# Designing a minibinder against antirestriction protein

Target, antirestriction protein: MSYQLALEAAGCEVLDYVEYGCYQGEWLALIRKDGALGVCEGSYGSCSVCDAFEAEFGYLDDEEADYQKRLADFGEGYLPANTFEEMIAKLQKDVENYSYDDDYKSMLNTVINWQKQYGV

Starting binder: SSLAETEEKIREIFEEVLEQVEDLRENGASNQKVDQVFMKLRRNSRILDKIPKAGELKDKLMIMLVKLQVAKDKKSVIEALLKAIREFLN

Predicted starting complex, target first:
Amino acid sequence: MSYQLALEAAGCEVLDYVEYGCYQGEWLALIRKDGALGVCEGSYGSCSVCDAFEAEFGYLDDEEADYQKRLADFGEGYLPANTFEEMIAKLQKDVENYSYDDDYKSMLNTVINWQKQYGV
Amino acid sequence: SSLAETEEKIREIFEEVLEQVEDLRENGASNQKVDQVFMKLRRNSRILDKIPKAGELKDKLMIMLVKLQVAKDKKSVIEALLKAIREFLN
């Protein structure tokens, strides 16, 4: 996915990437950078007025001289990643505040499962 | 109290958004923080769309927040966001 490429260009190993919603919504990424695990969160959409990656890169040729630097700069905007504890706390509030939206429960479960999977 | 309750809830939402945008100005506008503001507006779209002027402001702010993530002059975009929200609340 496009946001995954930006995180990779910013020096992250992306271990998992999950989107929630349809055509627009939120994403979570499990990353490792400088030996540390973390979780990044952002939004996505289907067009350049609702998706920041599409707004920046939708009309750029990937052979442009600055393309890789632009990817890295964009991906750095999601760093430093959250700890698992920080992301779980944030998502618990989201579930409470938006209980009608099953996506936040799914997102919370994803992060909890990542934490269990990686023993942290 | 459906209309009056809706108007009060809408004001609360935009007051919270204003605080978040002020935080972006004072403490930096990382993509993650900007996305949190964007998603607050999106999560509340159903209630904001009940009043046309509130829905219009929501749509305008969401577009501006996407532009903020890619802007080189973030300060100018943040000031425009603050102005738009403050004009609605006054």

All structures and binding outcomes here are computed predictions, not measurements.

## Trial 1: N31T

Problem: How does N31T change affinity for the target?

Solution: It is predicted to lower it sharply. In binder helix 2, Asn31 hydrogen-bonds to the backbone of target Phe74 and Gly77 and rests against Gly77 and Tyr78. With threonine, no reliable binding arrangement emerges. Its shorter, branched side chain may be unable to reach Phe74. The starting binder remains the parent sequence.

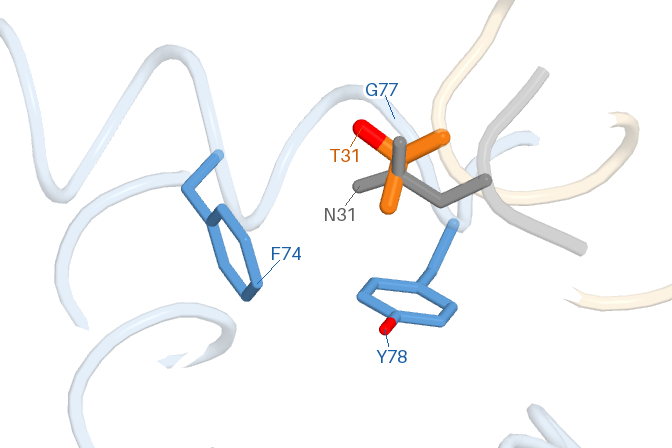
N31T beside target Phe74, Gly77 and Tyr78, with the old side chain gray, the new one orange and target residues blue. Each close-up shows one of several predicted models, with close polar atoms joined by dashes; a bond that most other predictions lack is treated as absent in the text.

## Trial 2: S30V+R43Y

Problem: Does binding get worse or better with S30V+R43Y?

Solution: Much worse, by prediction, so neither mutation is kept. Binder loop residue Ser30 only grazes target Gly77, whereas Arg43 in helix 2 forms a salt bridge with target Glu26 and contacts Tyr98, Tyr100 and Tyr104. The variant cannot be placed confidently. Losing the positive charge is a plausible cause, though neither mutation is tested alone.

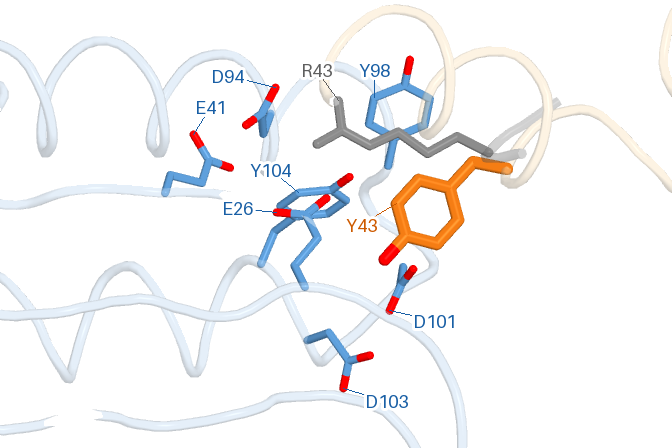
R43Y near target Glu26, Asp94, Tyr98 and Tyr104.

## Trial 3: N31L+R42N

Problem: Is N31L+R42N expected to enhance or reduce affinity?

Solution: A large reduction is expected, and the pair is dropped. Leucine lacks the hydrogen-bonding amide of binder Asn31, while R42N shortens a helix 2 side chain that lies against target Gln24. No convincing complex is modelled, and either mutation could be responsible.

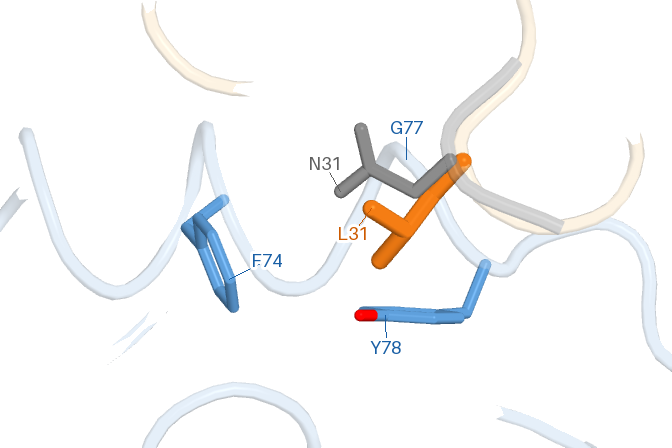
N31L overlaid on the earlier design's pose, beside target Phe74, Gly77 and Tyr78.

## Trial 4: N31M+V70N

Problem: In brief, what is the expected effect of N31M+V70N on binding?

Solution: It is expected to diminish binding greatly, so the parent sequence stands. Methionine removes the amide at binder position 31, and asparagine makes position 70 polar where helix 3 meets target Glu56. Both could hurt, but the variant's placement is too uncertain to tell.

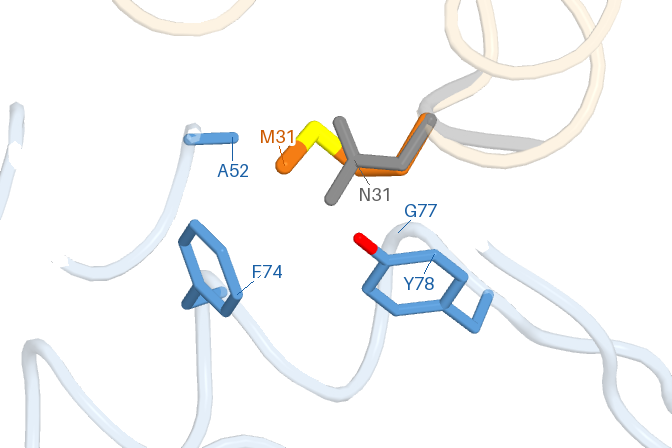
N31M with target Ala52, Phe74, Gly77 and Tyr78.

## Trial 5: V70R

Problem: How does V70R change affinity?

Solution: Predicted affinity falls steeply, and the mutation is discarded. Binder Val70 sits against target Glu56, so arginine might seem to offer a salt bridge, yet no dependable pose results. A compact fit may matter more here than opposite charges.

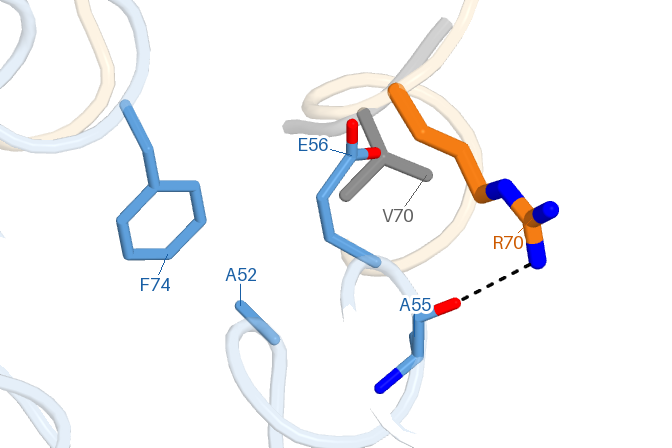
V70R with target Ala52, Ala55, Glu56 and Phe74.

## Trial 6: R43I+V70K

Problem: Is binding worse or better with R43I+V70K?

Solution: It is predicted to be far worse, and the parent sequence stays. Isoleucine cannot reproduce binder Arg43's salt bridge to target Glu26, and lysine again puts a long, charged chain at position 70. Either could explain why the binder finds no clear seat.

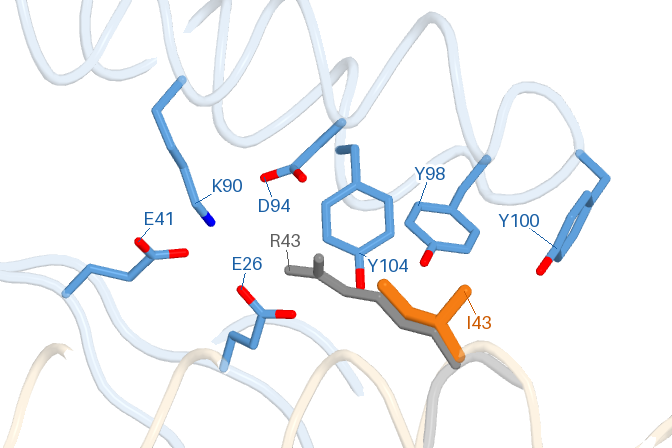
R43I overlaid on the earlier design's pose, near target Glu26, Tyr98 and Tyr104.

## Trial 7: R43K+V66T

Problem: Should R43K+V66T enhance or reduce affinity?

Solution: It is expected to do neither and is not adopted. Binder Lys43 stays against target Tyr98 and Tyr104, exchanging the Glu26 salt bridge for one with Asp101. In helix 3, Thr66 retains valine's contact with target Val49 and Ala52, loses Cys50 and hydrogen-bonds to the Val49 backbone. Preserving charge at 43 and shape at 66 apparently suffices.

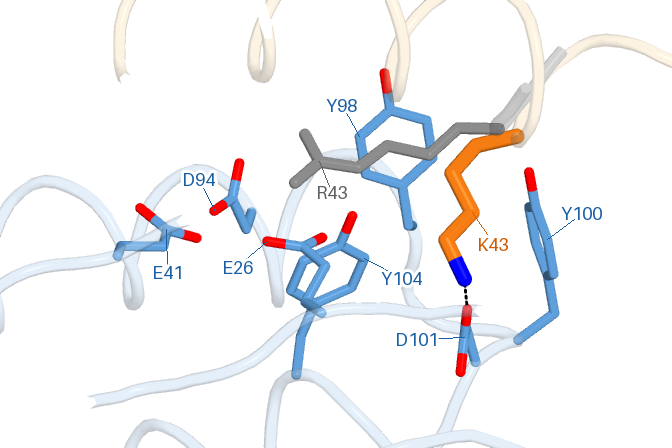
R43K among target Glu26, Tyr98, Asp101 and Tyr104.

## Trial 8: S30R+M39F

Problem: What effect on binding is expected from S30R+M39F?

Solution: A large enhancement is expected, and this becomes the parent sequence. Where serine only brushed target Gly77, binder Arg30 hydrogen-bonds to the backbone of target Glu76 and Leu79. In helix 2, Phe39 keeps methionine's contacts with target Glu26 and Ser43 and adds Glu41 and Gly42. Binder Gln32 and Gln36 also find new hydrogen bonds. Arginine's reach and the ring's breadth could each contribute.

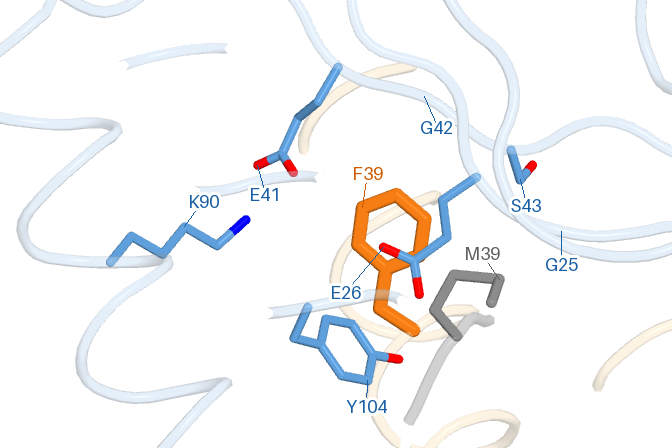
M39F with target Glu26, Glu41, Gly42 and Ser43.

## Trial 9: N44E

Problem: What does N44E do to affinity?

Solution: It lowers predicted affinity greatly and is rejected. Asn44 in binder helix 2 hardly reaches target Tyr98, while glutamate both leans on it and hydrogen-bonds to it. However, binder Gln32 and Arg42 lose hydrogen bonds to target Tyr78 and Tyr104, respectively. Adding negative charge near an acidic surface may outweigh the new contact.

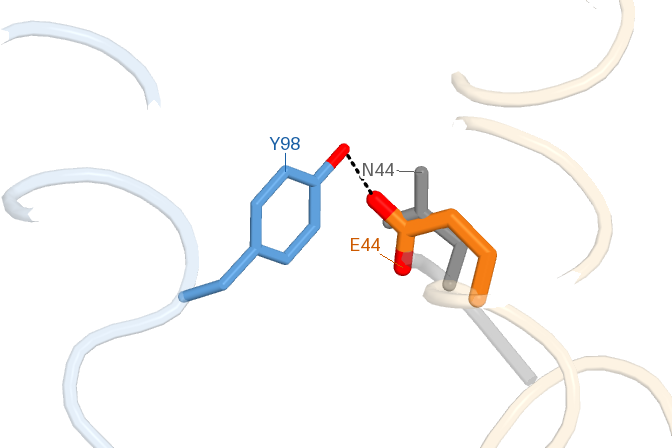
N44E beside target Tyr98.

## Trial 10: F38K

Problem: Does F38K make binding worse or better?

Solution: Better, according to the prediction, so F38K joins the parent sequence. Phe38 in binder helix 2 presses against target Ser43, whereas lysine only skims Ser43 and Ala52. Nearby, binder Arg42 gains a hydrogen bond to target Ser43 but loses its salt bridge to Asp103. These contacts do not clearly explain the gain; positive charge may simply suit this acidic target.

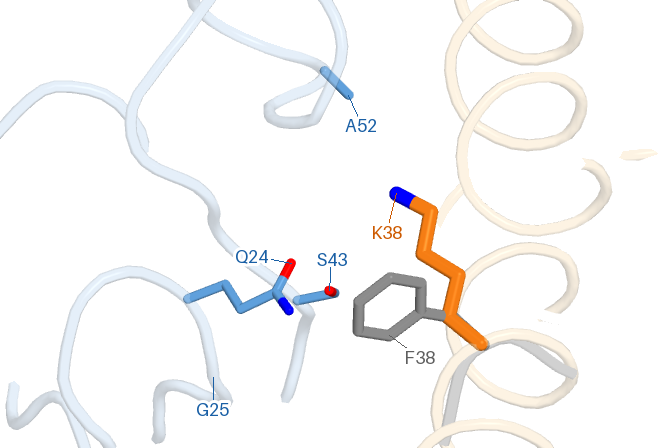
F38K near target Gln24, Gly25, Ser43 and Ala52.

## Trial 11: D35R+V70F

Problem: Is D35R+V70F likely to be affinity-enhancing or affinity-reducing?

Solution: It is expected to be strongly reducing and is set aside. Asp35 in binder helix 2 fits against target Gly42 and hydrogen-bonds to Ser43 and Tyr78, while binder Val70 meets target Ala55 and Glu56. The variant has no trustworthy pose, perhaps because one or both larger side chains crowd the interface.

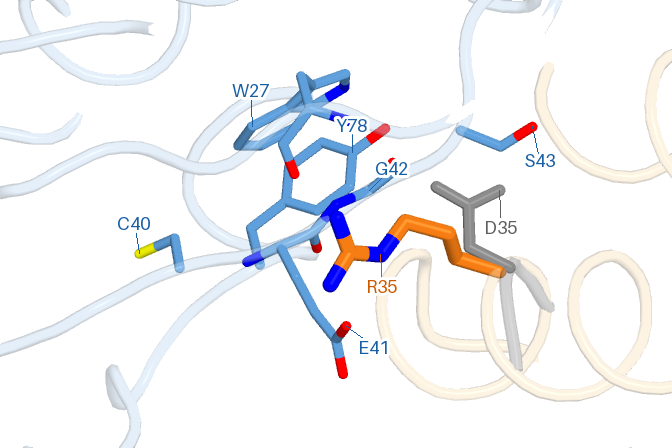
D35R overlaid on the earlier design's pose, near target Gly42, Ser43 and Tyr78.

## Trial 12: F39M

Problem: How does F39M change affinity?

Solution: Predicted affinity is about unchanged, and binder Phe39 stays. Methionine still covers target Glu26, Glu41 and Gly42, though not Ser43. This reversal suggests that S30R supplied much of the gain in trial 8, although the binder now also carries Lys38.

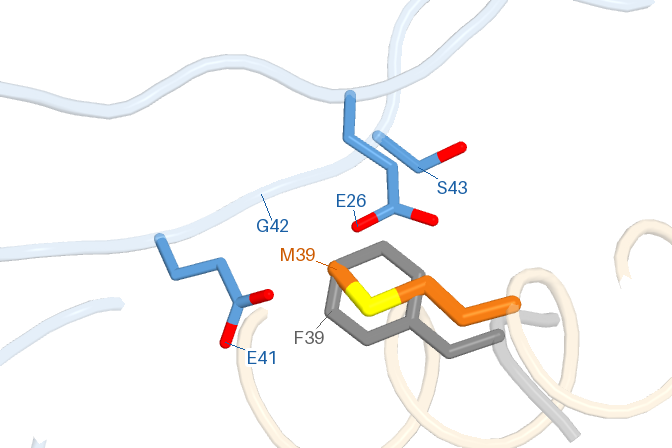
F39M with target Glu26, Glu41, Gly42 and Ser43.

## Trial 13: Q36K

Problem: Does the Q36K variant bind worse or better?

Solution: Neither, by prediction, so Gln36 remains in binder helix 2. It hydrogen-bonds to target Glu41 and Lys90, whereas lysine makes no lasting contact. Those bonds may be dispensable, or offset by new ones from binder Gln32 to the backbone of target Tyr78 and Pro80.

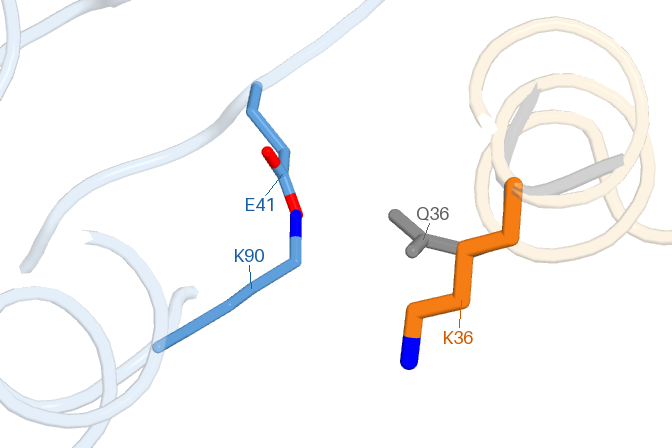
Q36K with target Glu41 and Lys90.

## Trial 14: F39Y+N44Y

Problem: Is F39Y+N44Y expected to enhance or reduce affinity?

Solution: Little change is expected, and the parent sequence is retained. Binder Tyr39 keeps touching target Glu26 but trades Glu41, Gly42 and Ser43 for Lys90, Tyr104 and a hydrogen bond to Asp94. Binder Tyr44 engages target Tyr98 much as glutamate did, which supports charge as the trouble with N44E.

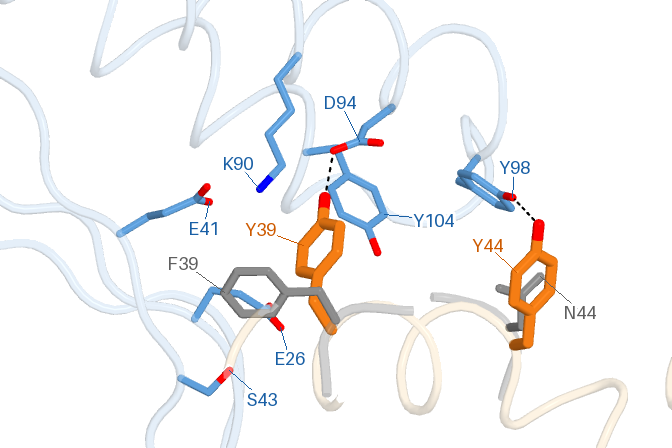
F39Y+N44Y among target Glu26, Lys90, Asp94, Tyr98 and Tyr104.

## Trial 15: F39R+V70I

Problem: Briefly, how should F39R+V70I affect binding?

Solution: No appreciable effect is expected, and neither mutation is carried forward. Binder Arg39 forms salt bridges with target Glu26 and Glu41, but binder Arg43 and Gln36 lose their bonds to those residues, so the changes may cancel. Ile70, branched and nonpolar like valine, preserves the contact with target Ala55 and Glu56.

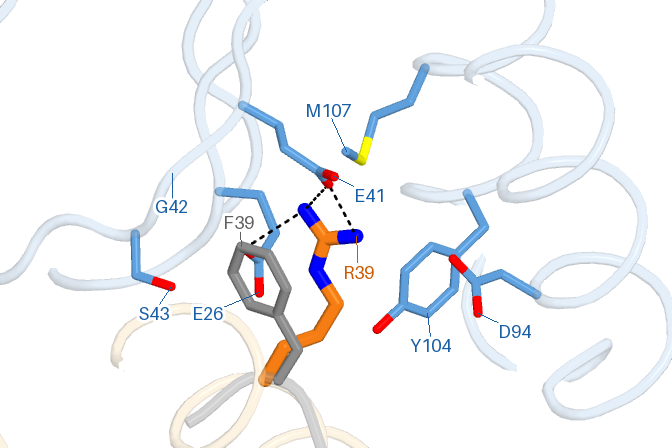
F39R with target Glu26, Glu41, Gly42 and Ser43.

## Trial 16: Q69Y

Problem: How does Q69Y alter affinity?

Solution: Computed affinity drops markedly, so Gln69 stays in binder helix 3. Both side chains lie against target Ala52, while hydrogen bonds around target Ser43 rearrange. The contacts offer no clear explanation, though the bulky ring may disturb how the helices sit.

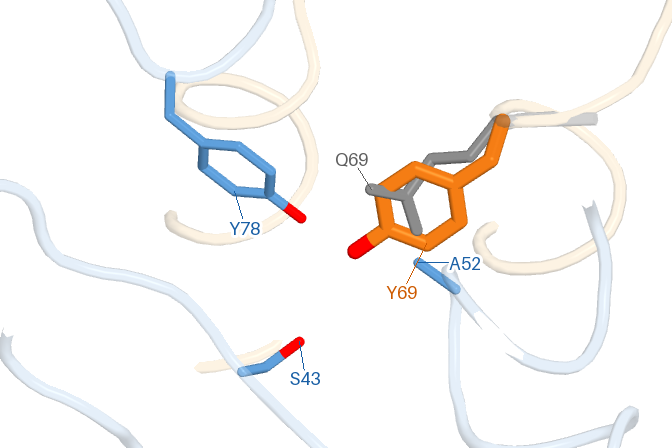
Q69Y near target Ser43, Ala52 and Tyr78.

## The final design and what the target wants

The best design carries S30R+F38K+M39F. It is predicted to bind far better than the starting binder, with a confidently modelled interface.

Final sequence: SSLAETEEKIREIFEEVLEQVEDLRENGARNQKVDQVKFKLRRNSRILDKIPKAGELKDKLMIMLVKLQVAKDKKSVIEALLKAIREFLN

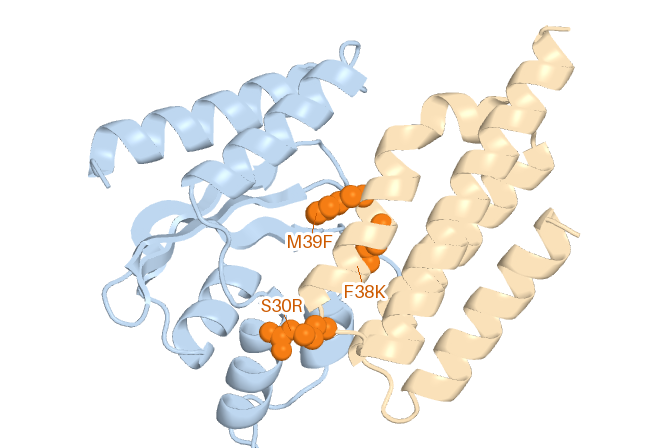
The final complex, with the target pale blue, the binder pale orange and side chains that differ from the start as orange spheres.

The predictions favor a binder that hydrogen-bonds to the target backbone between Phe74 and Leu79, using arginine at position 30 and asparagine at 31. Along binder helix 2, they support keeping Asp35 against target Ser43 and Tyr78, lysine at 38, and arginine or lysine at 43 among the target's acidic residues and tyrosines. The evidence for 35 and 43 comes only from paired mutations. Positions 36 and 39 appear more forgiving.

On binder helix 3, the predictions favor modest side chains facing the target between Val49 and Glu56: valine or threonine at 66, glutamine at 69, and valine or isoleucine at 70. They disfavor replacing binder Asn31, or placing glutamate at 44, tyrosine at 69 or a long, charged residue at 70.